The target was a cupin from Bacillaceae.

Target sequence: MKQLNTLESTSLLDIYLSTGNVVEPHIHQNAAELVYCISGSAVVSLLNPFTNQILNLPIKPGQVANIPQAWWHYEIASADHTHLLAIFDAPTPEVIFGSDILRLTPANMMAHTYCLNEQQWKQAVSPIQSTTVISPPANCNQNRDMINQSTQPPTQQQNLYYQDSYYFPLYWGY

Starting binder sequence: GFFELRWYFFYNEEDFDEETLDKAYALFLRLVDSADDAEDLEIEEEEDDDGDGREYKFKVKFRKNGNKVKKTIIVEVR

Predicted starting complex, target first:
Amino acid sequence: MKQLNTLESTSLLDIYLSTGNVVEPHIHQNAAELVYCISGSAVVSLLNPFTNQILNLPIKPGQVANIPQAWWHYEIASADHTHLLAIFDAPTPEVIFGSDILRLTPANMMAHTYCLNEQQWKQAVSPIQSTTVISPPANCNQNRDMINQSTQPPTQQQNLYYQDSYYFPLYWGY
Amino acid sequence: GFFELRWYFFYNEEDFDEETLDKAYALFLRLVDSADDAEDLEIEEEEDDDGDGREYKFKVKFRKNGNKVKKTIIVEVR
């Protein structure tokens, strides 16, 4: 008898990272996501659109973070040999990458909307020439140590989210 | 440094058509876009039909800015 694929709304993403590698900020418009840490360690960061707060969720092997559908998020490896498995509740997850937003939105629209200097904006985003996906370049020596900033122990509220393990934080009104 | 990602999409024959494959391929082309100006660029596209199902595999490998990068989309239809 032929083996059939019976999970109608599932896909998997297998990710290998070195320390400091970032899966760039993005969303999946049609899928929620579980990020399970197989080895190494990472911080999964979410923009909660109901509170406008960034939540930083450290995960170690055997732990998982939940990214609700369409939430802006990114992941940074805090150790070498970091292996993450992402599980999506869609058969073909859609994606909008931050690199594409930054590089493809016309600079005059950004400058007008946010009252920015247009030429300074062009210069700031000019290194983003293609869809990034995972960054930074190995020879990027201009960045601060993002590992220390991203891997600091979460606040007590962030720890409660992490310890409650896969749900929207309860203390935000429900 | 080294990056690798592999994205697996699973369908049965009832839910799979040319539009579904086109979506997966469009995502692959976005992953290839990051290889602009890369060194040692290799792109591979494979289709395997073993009578019990079909697998499409789209791979890009490259070296850029001190990183070795591999990205693969695997579409399994069974």

All structures and binding effects described here were predicted by computation, not measured at the bench.

With R30Y and G51D in the binder, predicted binding to the target went down. Arg30, on the binder's first helix, had formed a salt bridge with target Asp100. Tyr30 lay against target Val95, Phe97 and Thr131 and hydrogen-bonded to Asp100, but perhaps could not make up for the missing charge. Binder loop position 51 made no lasting contact as Gly or Asp, although an indirect effect remained possible.

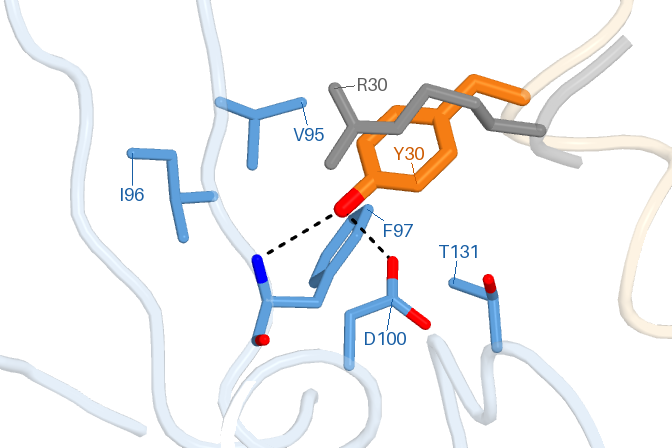
R30Y near target Val95, Phe97, Asp100 and Thr131, with the old side chain gray, the new one orange and target residues blue. Here and below, any dashes link polar atoms that lie close in one sampled model; the description keeps to bonds found in a majority of the models.

The F9M/D33S variant, set against the reference (still the starting design), was predicted to bind about equally well. On the binder's first strand, Phe9 had covered target Ser11, Thr92 and Pro93, whereas Met9 reached only Thr92. Helix residue Ser33 lost the salt bridge from Asp33 to target Arg103 and the hydrogen bond to the target's Thr131 backbone. Neither original side chain seemed essential, but the reference was retained.

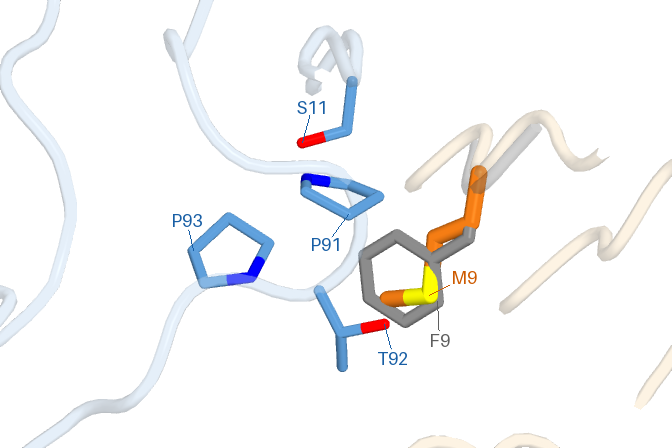
F9M beside target Ser11, Pro91, Thr92 and Pro93.

For L5F, Y8F and F9Y together, predicted binding was far lower. The variant could not be placed reliably on the target. All three substitutions lay in the binder's first strand, where Leu5 had rested against target Leu13 and Ile134, and Tyr8 had paired backbones with target Leu12. Extra bulk at 5, or hydroxyl changes at 8 and 9, might have disturbed this fit.

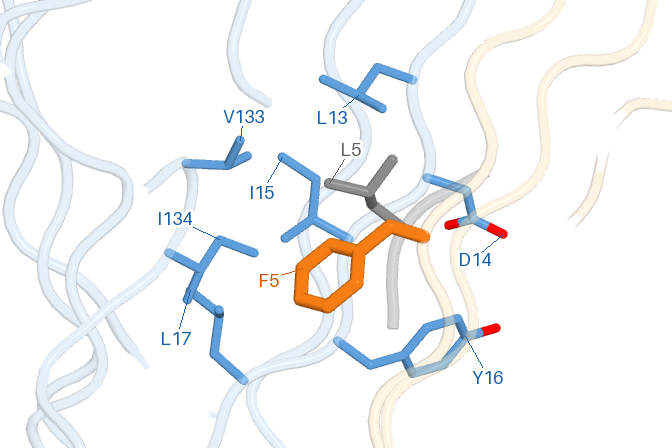
L5F, overlaid on the reference pose, near target Leu13, Ile15 and Ile134.

Introducing F10L and L27E made predicted binding fall sharply. No dependable binding arrangement emerged. Binder Phe10 had covered target Asn5 and Leu12, while helix residue Leu27 had grazed target Pro93 and Val95. A smaller side chain at 10 or a charge beside that nonpolar patch could each have been costly.

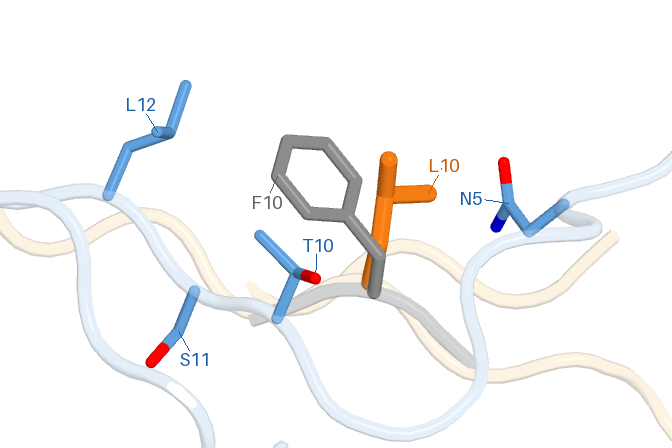
F10L, overlaid on the reference pose, near target Asn5 and Leu12.

The W7I/R78N variant was a much weaker predicted binder than the reference. Its position on the target was uncertain. Binder Trp7 had nestled among target Leu13, His28, Phe88 and Pro93, a space isoleucine would probably underfill. The binder's terminal Arg78 had touched target Gln3 and paired backbones with Asn5, so its replacement may also have mattered.

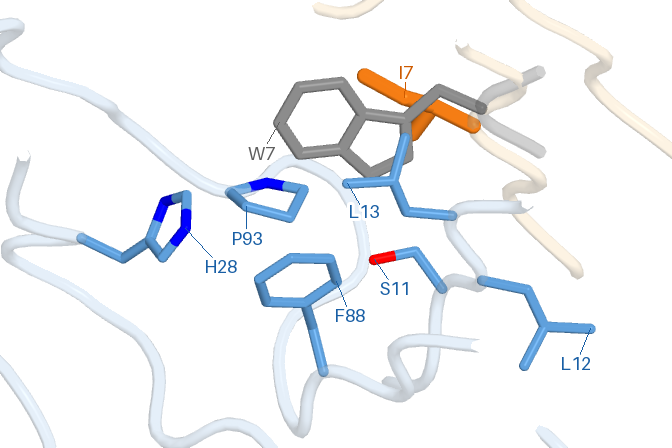
W7I among target Leu13, His28, Phe88 and Pro93.

For F2Y with R30K, computed binding held steady. Either ring at binder position 2 only skimmed target residues 16–18 and Asn21. Lys30 gave up arginine's hydrogen bond to the target's Val95 backbone but kept the Asp100 salt bridge, suggesting that charge was the more useful feature. The reference stayed unchanged.

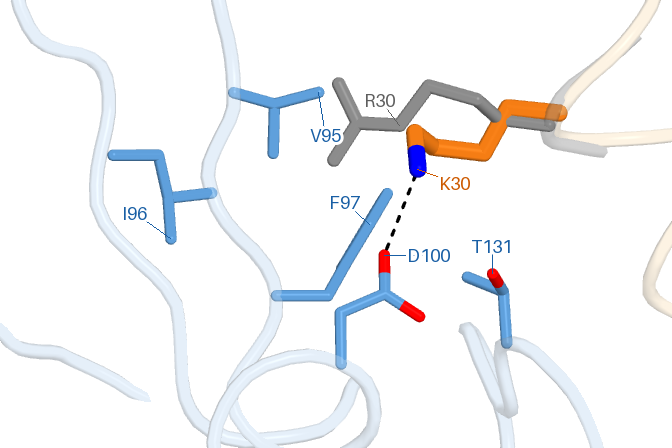
R30K near target Val95, Phe97, Asp100 and Thr131.

When F3K and D52A were made, predicted binding dropped steeply. The modelled complex was too uncertain to give new contacts. Phe3, on the binder's first strand, had leaned on target Ile134, an unlikely partner for a charged residue. Binder loop residue Asp52 had touched target Lys2, and alanine removed its complementary charge.

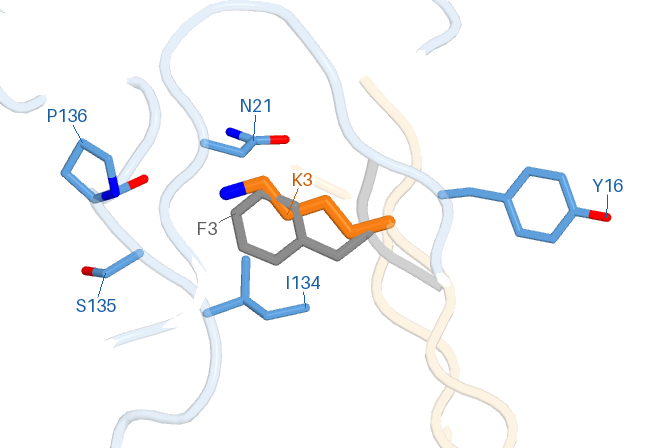
F3K, overlaid on the reference pose, near target Asn21, Ile134 and Pro136.

The F3M/S34L variant was predicted to be equivalent to the reference. Binder Met3 preserved the contact with target Ile134 and added Asn21, so a flexible nonpolar side chain apparently could stand in for the ring. Helix position 34 remained marginal, with leucine just brushing target Ser130. Neither substitution was kept.

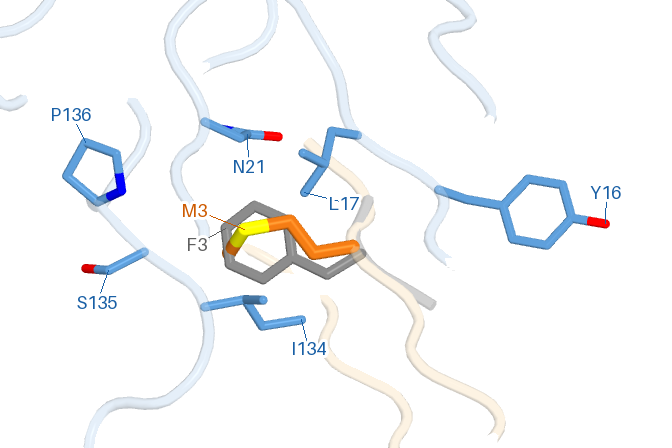
F3M near target Leu17, Asn21 and Ile134.

For F3W, F9Y and R30Y, modelled binding was much lower. No trustworthy placement was found. Binder Trp3 might have crowded target Ile134, Tyr9 added a hydroxyl where phenylalanine had met target Thr92 and Pro93, and Tyr30 removed the charge facing target Asp100. The last two had appeared in weaker variants already, though never alone.

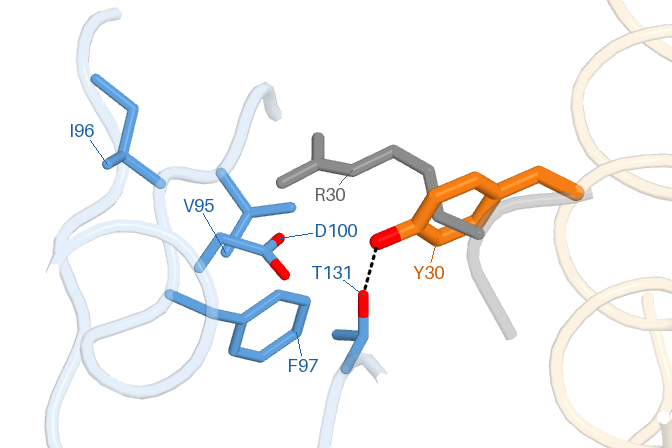
R30Y near target Phe97, Asp100 and Thr131.

With E4Q and S34Q, predicted binding stayed about where it was. Binder Gln4 paired backbones with target Tyr16 and lay against it just as glutamate had, so the negative charge seemed dispensable. Gln34 gained a hydrogen bond to the target's Thr132 backbone without evident benefit. Both were set aside.

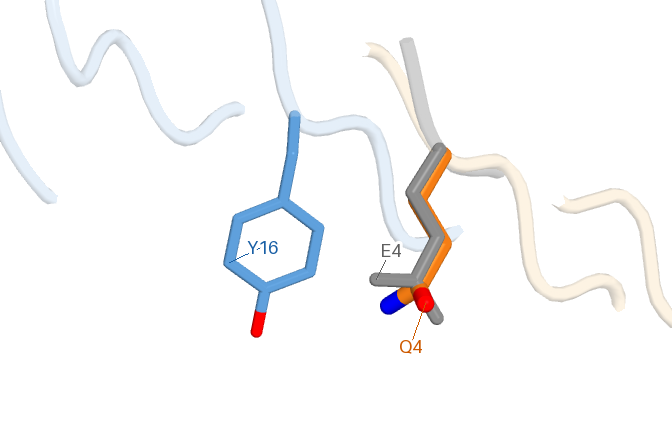
E4Q beside target Tyr16.

The Y8K/L31I/K71R variant was expected to bind far more weakly than the reference. It had no reliable docked arrangement. Lysine removed the binder's Tyr8 ring from target Leu12, the most obvious possible cost. Binder Leu31 on the helix and Lys71 on the fourth strand had only grazed the target around Val133, but effects on the binder's own fold could not be excluded.

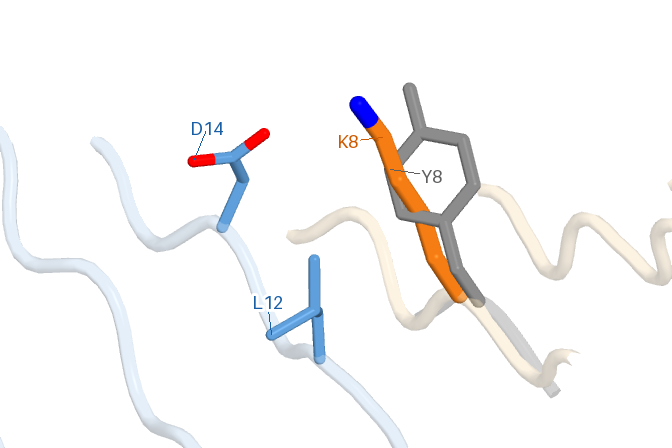
Y8K near target Leu12 and Asp14.

For L31F with G53S, predicted binding was higher. Binder Phe31 settled against target Val133, which leucine had scarcely reached, while loop position 53 stayed out of steady contact. Elsewhere, binder Trp7 gained target Val95, and binder Asn12 hydrogen-bonded to the target's Asn5 backbone. Better nonpolar filling at 31 was a plausible cause, though not isolated. This variant became the reference.

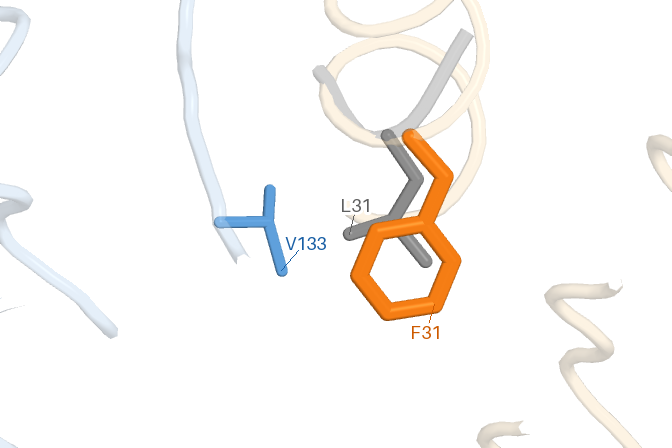
L31F beside target Val133.

Adding F2Y, R30K and D36K raised predicted binding. Binder Tyr2 remained peripheral, and Lys30 kept the bridge to target Asp100 despite nearing the like charge of Arg103. In the loop after the helix, Asp36 had only brushed target Ser130, whereas Lys36 lay along Gln129 and Ser130 and hydrogen-bonded to the Gln129 backbone. Since F2Y/R30K had been neutral on the earlier background, D36K was the likeliest contributor. All three entered the reference.

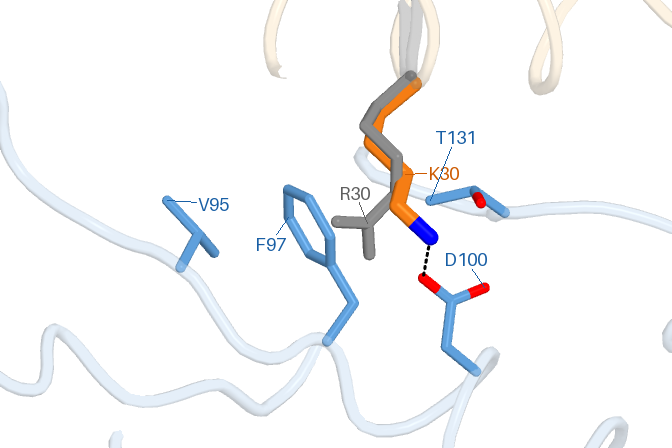
R30K near target Val95, Phe97, Asp100 and Thr131.

The E4A/D52E variant, compared with this new reference, was a far weaker predicted binder. Binder Ala4 retained its backbone pairing and contact with target Tyr16, but Glu52 lost the contact Asp52 had made with target Lys2. Binder Arg6 and Trp7 also lost some packing, against target Asp14 and Val95 respectively. These modest changes did not clearly explain so large a drop.

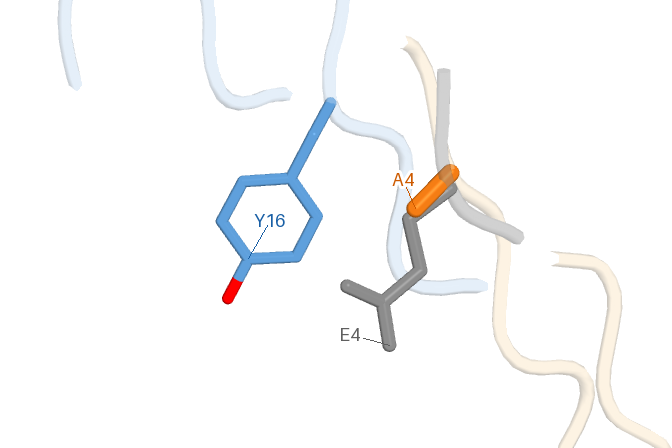
E4A beside target Tyr16.

For F3Y, K30N and N67D, computed binding was lower. Binder Tyr3 and fourth-strand Asp67 gained hydrogen bonds to the target backbone at Ile134 and Ala138, respectively. However, Asn30 touched target Phe97 without bridging to Asp100, and binder Lys36 let go of target Gln129. The result again fitted a preference for positive charge at 30.

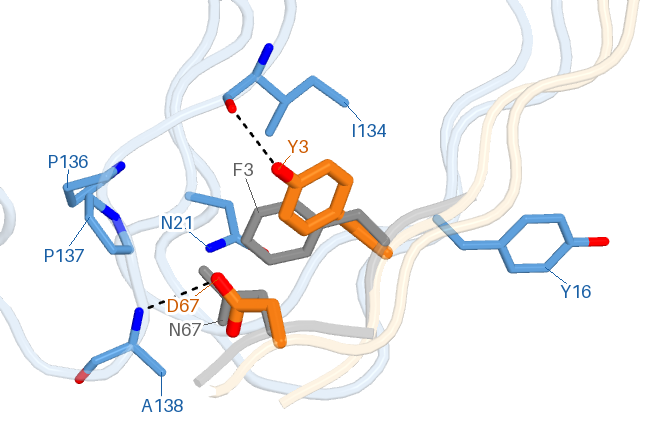
F3Y and N67D near target Ile134, Pro136, Pro137 and Ala138.

With F3Y, F10L and L27I, predicted binding declined. Binder Tyr3 again hydrogen-bonded to the target's Ile134 backbone, but Leu10 lost target Leu12 and hardly reached Asn5. Position 27 stayed marginal, shifting from target Val95 toward Pro93. Both variants containing F10L had now fared worse, hinting that the ring mattered.

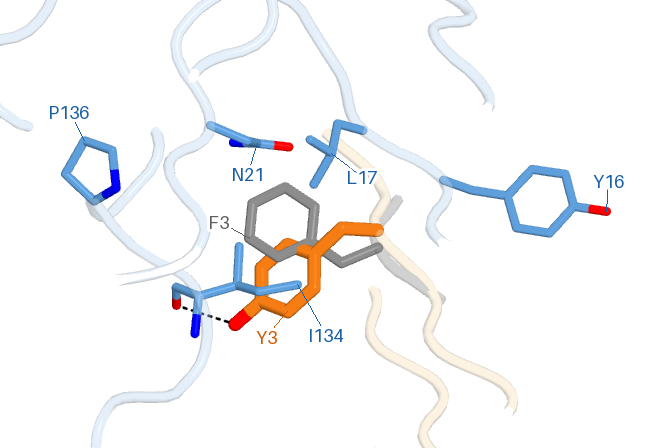
F3Y near target Tyr16, Leu17, Asn21 and Ile134.

The L41K/K71T variant was a stronger predicted binder than the reference. Neither new side chain touched the target steadily: binder loop position 41 had not before, and Thr71 gave up lysine's contact with target Val133. Elsewhere, binder Phe3 gained target Leu17, Tyr8 hydrogen-bonded to target Asp14, and Asn12 reached target Leu4. Meanwhile, binder Arg6 lost its salt bridge to Asp14, and Trp7 lost target His28. The contacts offered no simple explanation, and the benefit may have been indirect. Both substitutions were kept.

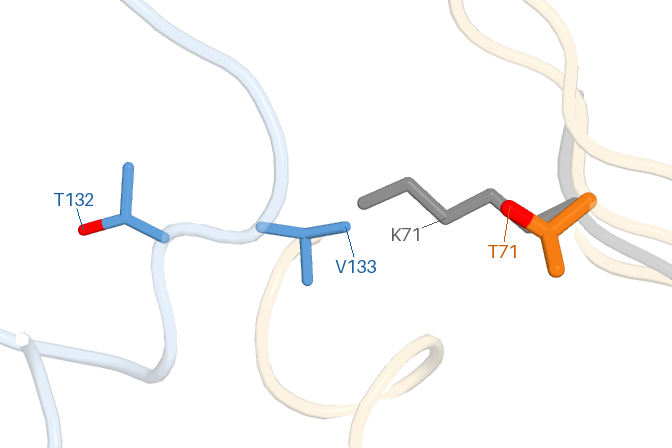
K71T near target Thr132 and Val133.

That variant was the best overall, carrying F2Y, R30K, L31F, D36K, L41K, G53S and K71T. It was predicted to bind far better than the starting design, with a confidently modelled interface.

Final binder sequence: GYFELRWYFFYNEEDFDEETLDKAYALFLKFVDSAKDAEDKEIEEEEDDDGDSREYKFKVKFRKNGNKVKTTIIVEVR

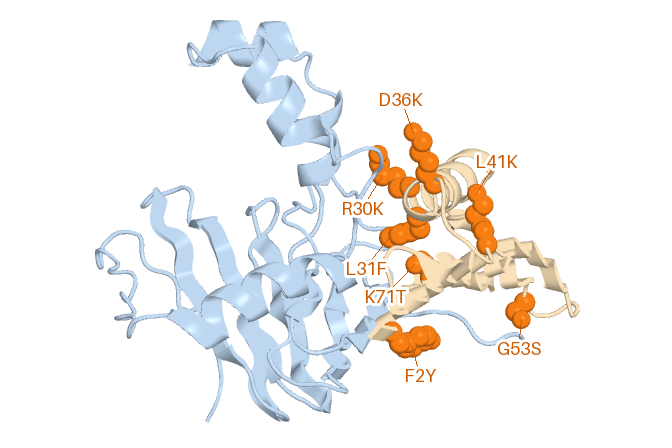
The final complex, with the target pale blue, the binder pale orange and side chains differing from the start as orange spheres.

Overall, the predictions favored a binder strand paired through positions 4, 6 and 8 with the backbone of target Tyr16, Asp14 and Leu12. Nonpolar and aromatic side chains lined this strand: Phe or Met at 3 and Leu at 5 against target Ile134, Trp7 against target Leu13, Phe88 and Pro93, and Tyr8 and Phe10 over target Leu12. Position 9, facing target Thr92, accepted Phe or Met, and position 4 accepted Glu or Gln.

On and just beyond the binder helix, the favored combination was Arg or Lys at 30 opposite target Asp100, Phe31 against target Phe97 and Val133, and Lys36 beside target Ser130.

The predictions argued against removing the charge at binder position 30, shrinking the rings at 7 or 10, putting Lys, Trp or Tyr at 3, putting Tyr at 9, or replacing Asp52 near target Lys2. Because substitutions always came in groups, each of these cautions remained an inference. Extra hydrogen bonds at the edge of the interface did not reliably improve predicted binding.